# Side-chain swaps in a nanobody against a mycobacterial secreted protein

The site on this target, a secreted protein from Mycobacterium, posed a problem of mixed chemistry. Aromatic and aliphatic side chains lay among acidic, basic and amide groups across several loops and strands, so a binder had to cover nonpolar surface while accommodating the polar groups beside it. The binder was a 115-residue nanobody (VHH). All structures and binding effects described here, however plausible, were computed rather than measured.

Target sequence, possibly a single domain of the protein: MRSVRTLTTATLVAATAFGGLGAAATAGATTKEEVAVNGTFRATSIGDWAQRNDQYFEEPTVVQTWTISSTCDTFQECHGTVTSDLGWTAPLYMSDGQMWKVKHEVPNWERCEDGTAFTGQQTFYFYPVNEYGGYQLGSSTFAGKDKTVGPSGACGQNQWLDIAMPLRLDKLS

Starting nanobody: QLQLVESGGGLVQAGGSMRLSCAASRNVSDFIFGWHRQAPGKQRELVAKIGEKKIYYADSVKGRFTISRDNTKNTVYLQMNSLKVEDTAVYYCAAFNKETSYTYWGQGTQVTVSS

A model of the two together, with the target as the first chain:
């Protein structure tokens, strides 16, 4: 060969690429194991930036320790479980390749002036991010939202209560 | 990787005015900013927030304080008028990155209102 020619200089050079053939092709592939989320996380619902019914309203910050176990059938479909140190357990799923969701009921979520309480339907949404906010598979940090909605008619009001807080997850182990 | 530096604090007589500045180390046009304050022995409290389309003021400062931002200078301001002794506190700038759900805090600047 005169390989000489290509590797090098010009060339290969290039991407040598070129040489690195199969590697390049495989290096881009995402495996379903790389997508799965597992471990212990600090989940922070950030009350400082919360909103009630789309208006700024300061809420107490809620910090939880979540234990997450998940497996993926494909790199776009995963399922698992979240267990919180606040005593609840709920399914975890991702079905669009990026956004993870956890839904569960929160008994006695908020109270009316007369003291009666109502259940909230809480949804956590989150995805892995780098320090600049770009999506980054495999990151130890996640950004998202903690949104809880009460029923219509609670406390005699037509509009349901909607409390949204930014959510952050930080991997602990 | 965002630094916030507050300035403009100091001593002022009751009824006076003061403007605080919060300079960010890079472009933050899509962040939400807030001013918080903490008086001795009290918990930190929200004073004002400014987002892309929303502004909020605590009831205790409404009508006296104005939050504003200059994205060309990466700076957020708090104009404080009709100052009261009760406004004495360390004032902290906070910036929230909606994309990372991360909050950055400044080191604080002391505001002291004397009667």
């Amino acid at each position: 060969m005169r390989s000489v020619r290509t590797l090098t200089t010009a060339t290969l050079v290039a991407a040598t690429a070129f040489g690195g053939l199969g590697a390049a092709a495989t290096a881009g592939a995402t495996t379903k194991e790389e997508v799965a989320v597992n471990g212990t996380f600090r989940a922070t619902s950030i009350g400082d930036w919360a909103q009630r019914n789309d208006q700024y309203f300061e809420e107490p910050t809620v910090v939880q320790t979540w234990t997450i176990s998940s497996t993926c059938d494909t790199f776009q479909e995963c399922h698992g479980t979240v267990t919180s140190d606040l005593g609840w357990t709920a399914p975890l799923y991702m079905s669009d390749g990026q956004m993870w969701k956890v839904k569960h009921e929160v008994p006695n979520w908020e109270r009316c002036e007369d003291g009666t309480a109502f259940t909230g339907q809480q949804t956590f949404y989150f995805y892995p991010v780098n320090e600049y906010g770009g999506y980054q598979l495999g990151s130890s940090t996640f950004a998202g939202k903690d949104k809880t909605v009460g029923p219509s008619g609670a406390c005699g009001q037509n509009q349901w209560l909607d409390i949204a807080m930014p959510l952050r997850l930080d991997k602990l182990s | 990787q965002l630094q916030l530096v507050e300035s403009g604090g100091g001593l002022v007589q009751a009824g006076g005015s003061m403007r605080l500045s919060c300079a960010a180390s890079r472009n933050v046009s899509d962040f939400i900013f807030g001013w918080h304050r903490q008086a001795p022995g009290k918990q930190r409290e929200l004073v004002a927030k400014i987002g892309e389309k929303k502004i909020y003021y605590a009831d205790s400062v409404k009508g006296r304080f104005t939050i504003s931002r200059d994205n060309t200078k990466n700076t957020v301001y708090l104009q404080m008028n009709s100052l009261k002794v009760e406004d004495t506190a360390v004032y902290y700038c906070a910036a929230f990155n909606k994309e990372t759900s991360y909050t950055y805090w400044g080191q604080g600047t002391q505001v002291t209102v004397s009667s």

Numbering runs sequentially along each chain and follows no antibody scheme. In the starting model, the nanobody's Ile32, Lys49, Ala94, Phe96 and Thr103 gathered around target Trp49, while its Ile32, Lys49, Lys54 and Tyr56 met the target's own Tyr56. CDR3 residues Thr100 and Ser101 reached the strand carrying target Arg168, and framework Leu46 lay against target Glu58. Each trial made one or two swaps in the working design, meaning the best variant up to that point, and was judged against it.

## Trial 1: K54H/T103L

With K54H/T103L included, the nanobody was predicted to fall far short of the starting design. In CDR2, Lys54 had hydrogen-bonded to target Gln51 and the backbone of target Asp54, and had rested against target Tyr56. In CDR3, Thr103 had both touched and hydrogen-bonded to target Trp49.

The variant could not be placed reliably on the target. Histidine lacks the reach of lysine and leucine lacks the hydroxyl of threonine, so either swap could have been responsible. Neither was kept.

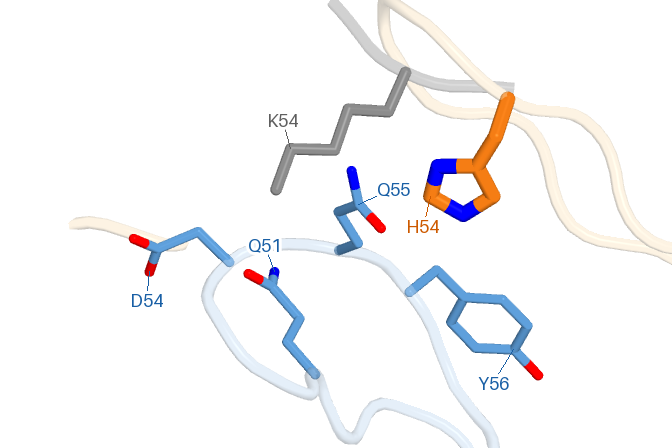
The K54H swap near target Gln51, Asp54 and Tyr56, with the old side chain in gray, the new one in orange and target residues in blue. Here and below, any dashes link polar atoms that lie close in one sampled model; the discussion ignores those that don't recur across predictions.

## Trial 2: A94Y/Y104R

Predicted binding under A94Y/Y104R was severely impaired. Of these CDR3 residues, Ala94 had sat against target Trp49, whereas Tyr104 had made no lasting contact. No dependable binding geometry emerged for the variant. A tyrosine ring may not have fitted where a methyl group had been, although an effect of the new arginine could not be excluded. The starting design stayed in place.

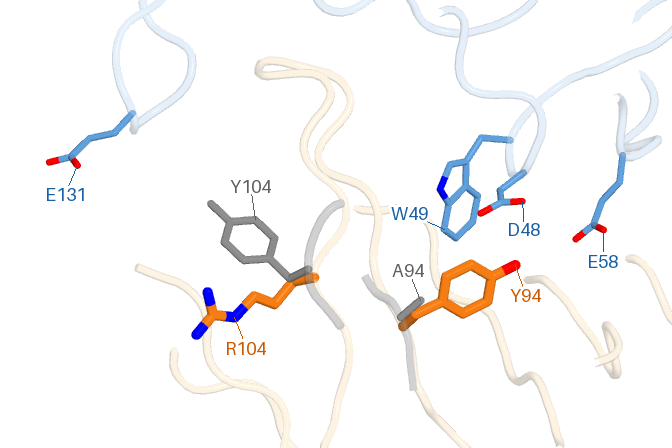
The A94Y/Y104R swaps, shown with target Asp48, Trp49, Glu58 and Glu131.

## Trial 3: S101A

On this prediction, S101A would make binding stronger. Ser101 in CDR3 had contacted target Ala143 and Arg168 and hydrogen-bonded to the backbone of target Leu167. Alanine gave up that bond but kept both other contacts, and nanobody Phe96 gained a contact with target Ile46.

The hydroxyl may have earned too little from its bond to repay the cost of shedding water, or its removal may have let the loop settle more favorably. S101A entered the working design.

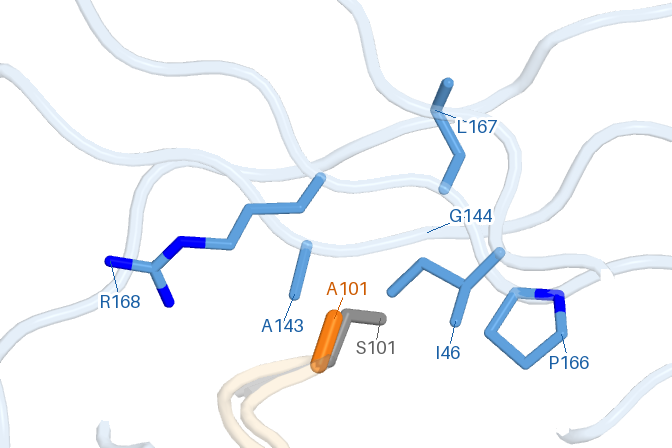
The S101A swap, shown with target Ile46, Ala143, Leu167 and Arg168.

## Trial 4: A95V/Y102R

Of the working design and the A95V/Y102R variant, the better predicted binder was the variant. Before and after these CDR3 swaps, position 95 only grazed target Trp49 and position 102 only grazed target Arg168. Nanobody Ala101 lost its contact with target Ala143.

The contacts did not explain the gain, and neither swap could be credited alone. Both were carried forward alongside S101A.

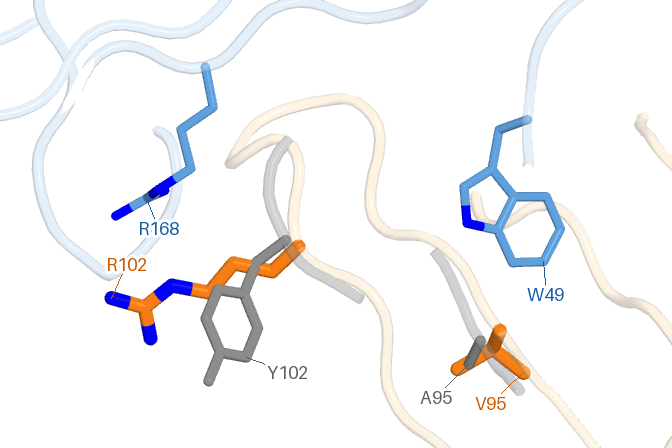
The A95V/Y102R swaps, shown with target Trp49 and Arg168.

## Trial 5: F33V

As long as it carried F33V, the nanobody was expected to underperform the working design. Neither phenylalanine nor valine at this CDR1 position had much contact with target Trp49. However, a salt bridge between nanobody Lys49 and target Glu58, present in the working design, disappeared. Phe33 may therefore have acted indirectly, supporting the residues that faced the target, and it was retained.

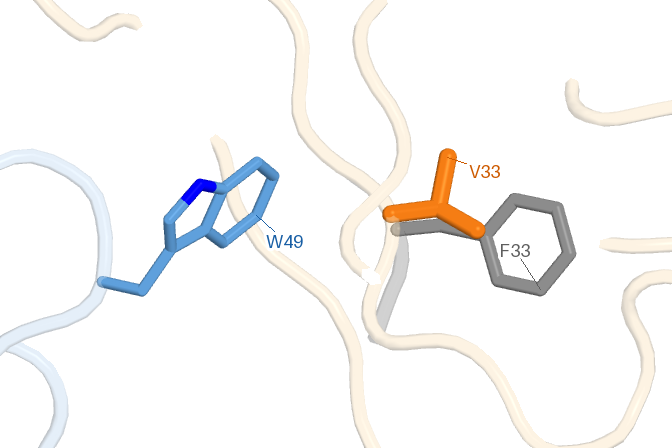
The F33V swap beside target Trp49.

## Trial 6: G51M

Modelled binding under G51M was greatly impaired. The backbone of Gly51 in CDR2 had hydrogen-bonded to target Tyr56, which methionine scarcely reached. Nanobody Lys54 lost its bond to target Gln51 and its packing against target Asp54, and the Lys49 salt bridge to target Glu58 broke.

Although nanobody Ala101 regained target Ala143, adding a side chain at position 51 appeared to dislodge much of CDR2. The swap was dropped.

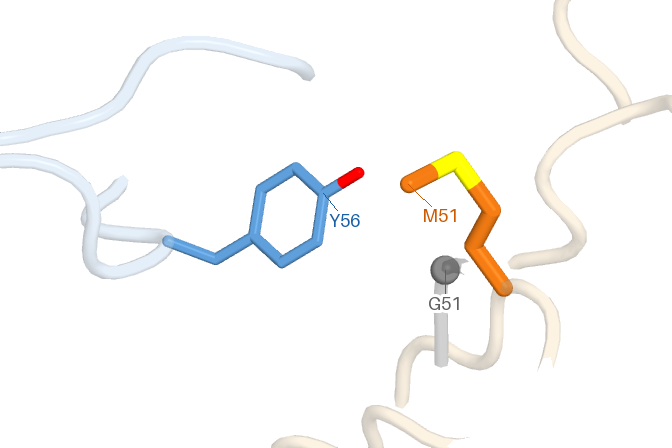
The G51M swap beside target Tyr56.

## Trial 7: I32P/A101T

According to the prediction, I32P/A101T would weaken binding. Ile32 in CDR1 had spanned target Trp49 and Tyr56, but proline reached only the tryptophan, and the bond from nanobody Gly51 to target Tyr56 was also lost. In CDR3, Thr101 kept the contact with target Arg168, added a hydrogen bond to it and touched target Ala143.

The losses clustered around target Tyr56, which suggested a cost from proline, but the paired swaps left this unresolved. Neither was adopted.

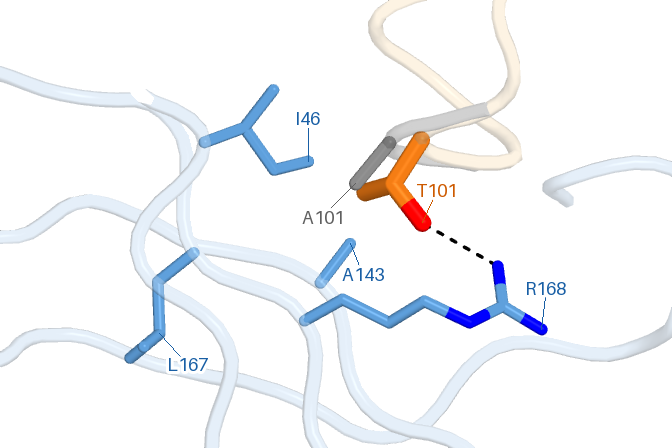
The A101T swap, shown with target Ile46, Ala143, Leu167 and Arg168.

## Trial 8: F33W/Y56E

Between the F33W/Y56E variant and the working design, the better computed binder was the working design. Tryptophan at CDR1 position 33 remained as marginal to target Trp49 as phenylalanine had been. Glutamate at CDR2 position 56 still lay against target Tyr56, but nanobody Gly51 lost its backbone bond to that residue.

A carboxylate is probably a poorer partner for an aromatic ring than another ring is, and the bulkier Trp33 could also have shifted its neighbors. The effects could not be separated, and both swaps were discarded.

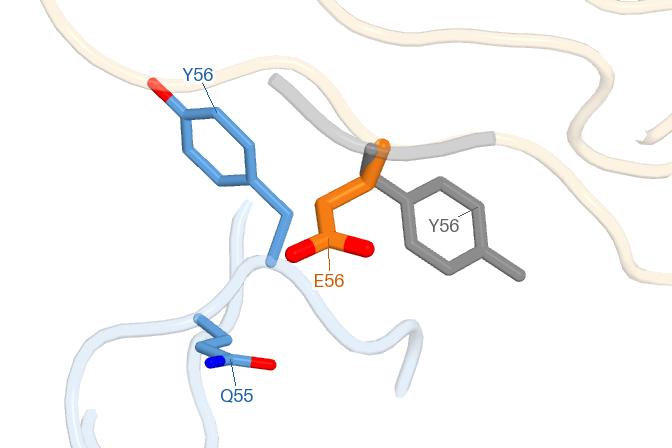
The nanobody's Y56E swap, shown with target Gln55 and Tyr56.

## Trial 9: T100Y

With T100Y in place, the nanobody was predicted to track the working design closely. Thr100 in CDR3 had leaned on target Tyr132, whereas tyrosine lay along target Val129, Asn130, Glu131 and Thr141. Both residues made the backbone hydrogen bond to target Arg168.

The broader footprint brought no clear benefit, perhaps because this position contributed mainly through its backbone. Threonine was kept.

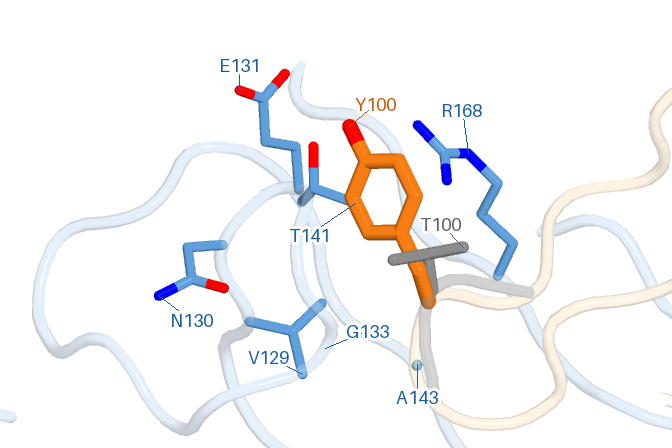
The T100Y swap, shown with target Val129, Asn130, Glu131, Thr141 and Arg168.

## Trial 10: T103W

Computed binding under T103W was sharply impaired. Thr103 had offered target Trp49 both a hydrogen bond and a compact surface to rest against, and the tryptophan variant yielded no trustworthy complex. The likely causes were loss of the hydroxyl, crowding by the much larger indole, or both. The working design was unchanged.

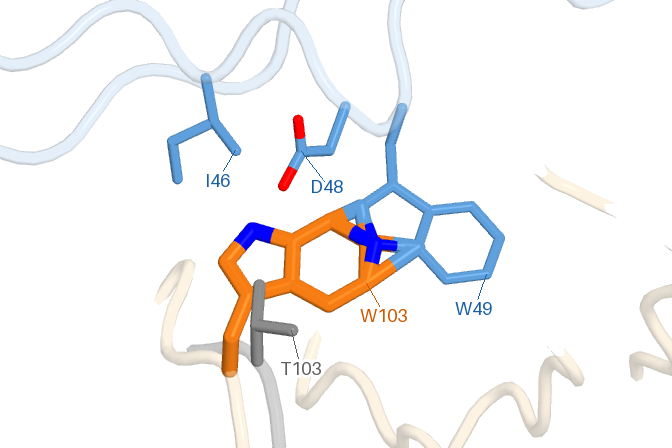
The T103W swap, shown with target Ile46, Asp48 and Trp49.

## Trial 11: F96L

On this prediction, F96L would make binding much weaker. Phe96 in CDR3 had covered a nonpolar patch formed by target Ile46, Trp49 and Pro166, and leucine no longer reached Ile46. Farther away, nanobody Lys49 lost its salt bridge to target Glu58, and nanobody Thr100 parted from target Tyr132. The smaller side chain seemed to alter how the whole nanobody sat, and it was not kept.

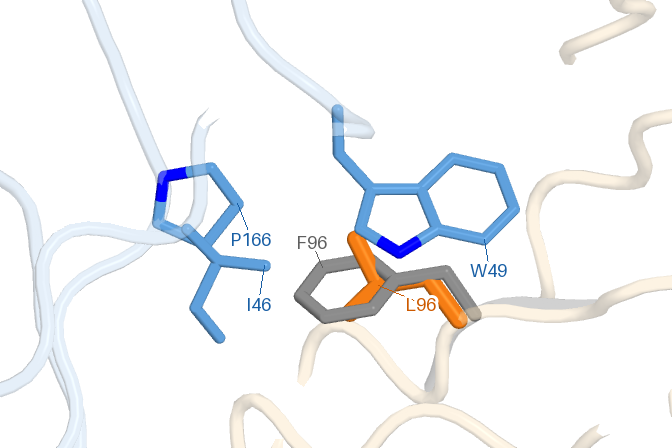
The F96L swap among target Ile46, Trp49 and Pro166.

## Trial 12: F96M

Of the working design and the F96M variant, the working design was by far the better predicted binder. Methionine touched target Trp49 and Pro166 but missed Ile46, and the same outlying links to target Glu58 and Tyr132 were lost. A long, flexible nonpolar chain apparently could not stand in for a flat, rigid ring, so Phe96 stayed.

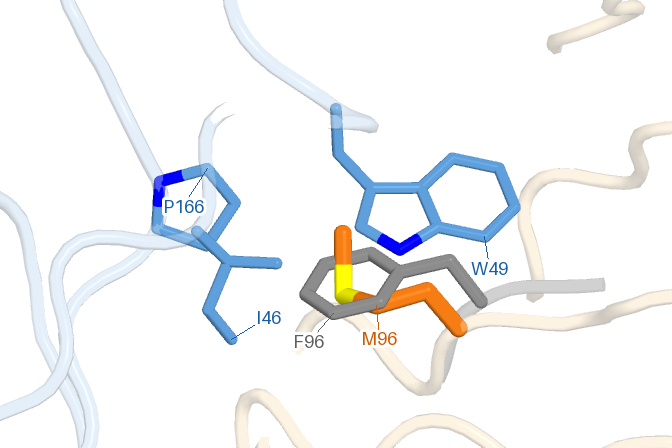
The F96M swap among target Ile46, Trp49 and Pro166.

## Trial 13: F96I

As long as F96I was included, the nanobody was expected to bind far less well than the working design. Isoleucine likewise held target Trp49 and Pro166 while the interface lost the Ile46 contact, the Glu58 salt bridge and the Tyr132 contact. The shared pattern across leucine, methionine and isoleucine implied that hydrophobicity was insufficient without the size and shape of phenylalanine. The swap was set aside.

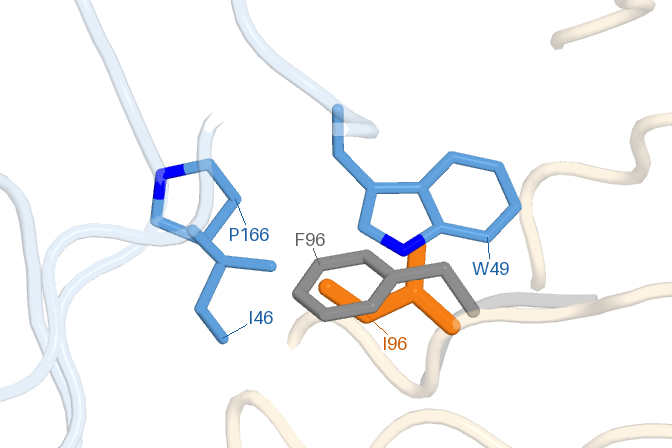
The F96I swap among target Ile46, Trp49 and Pro166.

## Trial 14: G51I

Predicted binding under G51I was heavily impaired. Isoleucine pressed against target Tyr56 in place of glycine's backbone hydrogen bond. Nanobody Ile32 lost touch with that tyrosine, and nanobody Lys54 lost its bonds to target Gln51 and the Asp54 backbone.

As with methionine, a restored contact between nanobody Ala101 and target Ala143 did not compensate. Both results suggested that CDR2 depended on the small size or backbone freedom of Gly51, which was retained.

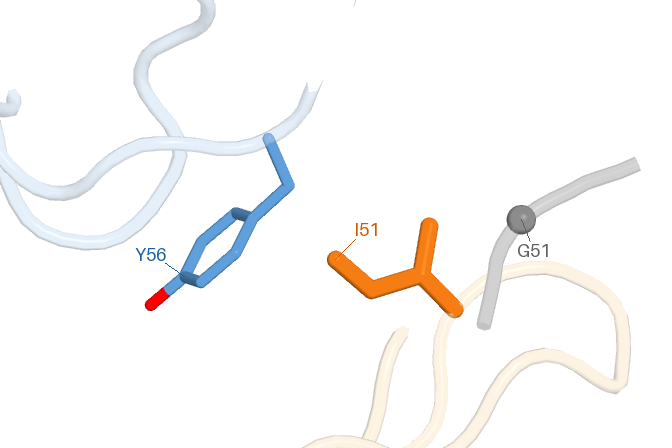
The G51I swap beside target Tyr56.

## Trial 15: F96V/R102F

As modelled, F96V/R102F would make binding far weaker. Nanobody Phe96 had engaged target Ile46, Trp49 and Pro166, while nanobody Arg102 had only skimmed target Arg168. The variant's placement was too uncertain for new contacts to be assigned. The earlier swaps at position 96 made valine the likelier cause, although Phe102 was not tested alone. Neither swap went forward.

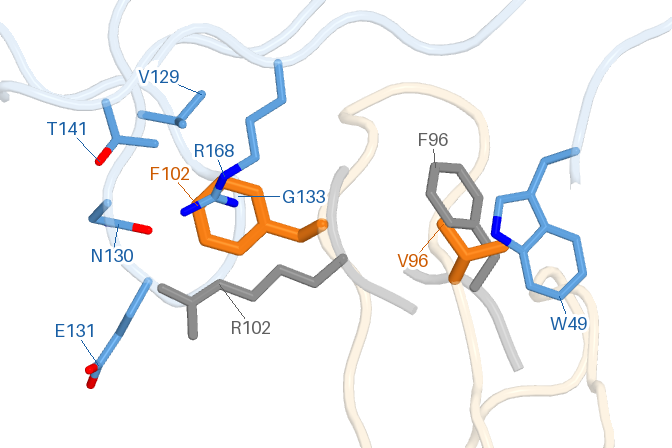
The F96V/R102F swaps, shown with target Trp49, Val129, Glu131 and Arg168.

## Trial 16: T103L

Between the T103L variant and the working design, the prediction favored the working design by a wide margin. With leucine replacing the threonine that had bonded to target Trp49, no convincing bound arrangement was found. A moderate nonpolar side chain thus fared like tryptophan, pointing to a need for threonine's hydroxyl, its compactness or both.

Thr103 was kept. This swap might alone have accounted for the first trial's result, leaving the effect of K54H unknown.

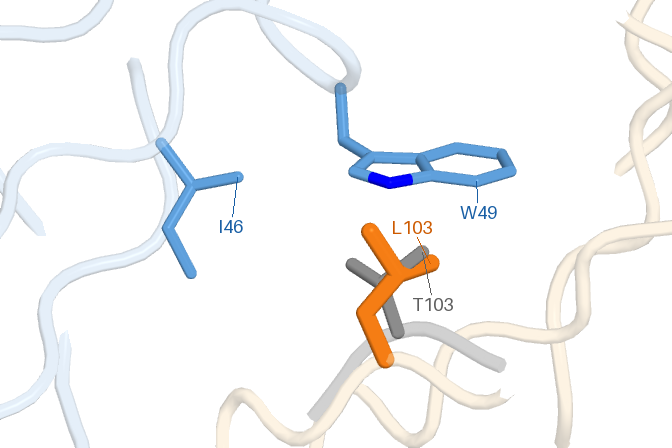
The T103L swap, shown with target Ile46 and Trp49.

## Trial 17: R102E

With R102E included, the nanobody was predicted to outbind the working design. Arg102 in CDR3 had made only glancing contact with target Arg168, a residue of like charge. Glutamate settled against that arginine and formed a salt bridge with it.

Charge complementarity was the probable source of the gain, since neither tyrosine nor arginine at this position had engaged the target closely. The swap was adopted.

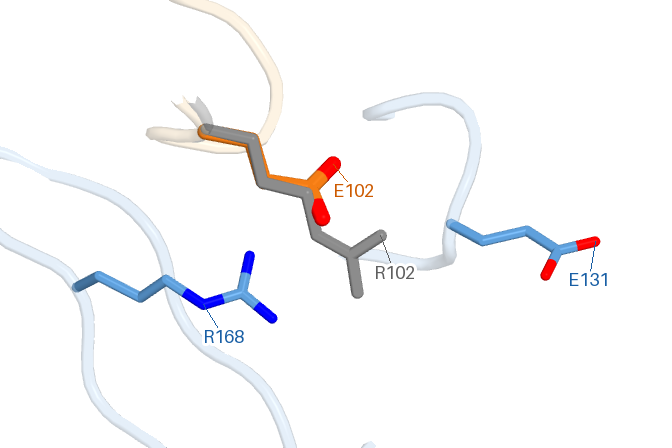
The R102E swap, shown with target Glu131 and Arg168.

## The final design: A95V/S101A/Y102E

The best design overall carried A95V/S101A/Y102E relative to the start, with position 102 having passed through arginine.

Final nanobody: QLQLVESGGGLVQAGGSMRLSCAASRNVSDFIFGWHRQAPGKQRELVAKIGEKKIYYADSVKGRFTISRDNTKNTVYLQMNSLKVEDTAVYYCAVFNKETAETYWGQGTQVTVSS

Its predicted binding was far better than that of the starting design, and its interface was modelled with confidence. All three swaps lay in CDR3. The final model also showed framework His36 hydrogen-bonded to target Glu58, and CDR3 Glu99 resting against target Gly133.

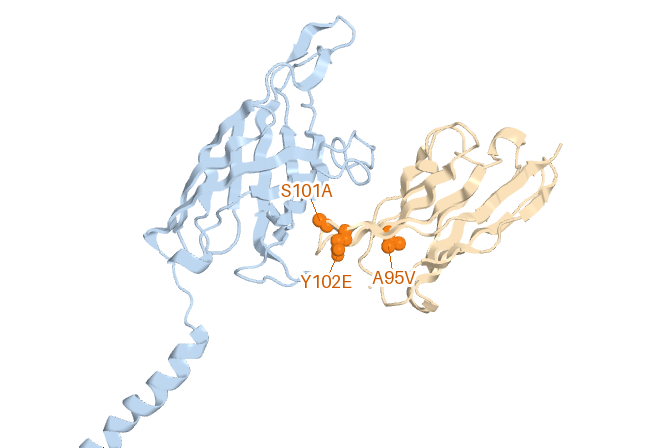
The whole final complex, with the target in pale blue, the nanobody in pale orange and the side chains that differ from the start as orange spheres.

## What the predictions favored at this site

The predictions favored a closely fitted surround for target Trp49. On the binder, this meant phenylalanine at 96, broad enough to reach target Ile46 and Pro166 as well, a compact hydrogen-bonding threonine at 103, and probably a small residue at 94. Around target Tyr56, they favored glycine at binder position 51 and, on the less direct evidence of paired swaps, isoleucine at 32 and tyrosine at 56. Binder Lys49 and Lys54 supplied the polar links to target Asp48, Glu58, Gln51 and Asp54.

Near target Arg168, the preferred binder residues were a small nonpolar alanine at 101 and an acidic side chain at 102, while position 100 accepted threonine or tyrosine. Val95 belonged to the best design, but its own contribution was never isolated.

The predictions argued against nonaromatic replacements for binder Phe96, bulky side chains at 51, large hydrophobic ones at 103, and shrinking Phe33 to valine despite its slight contact with the target. Matching shape and charge was favored over simply adding contact surface.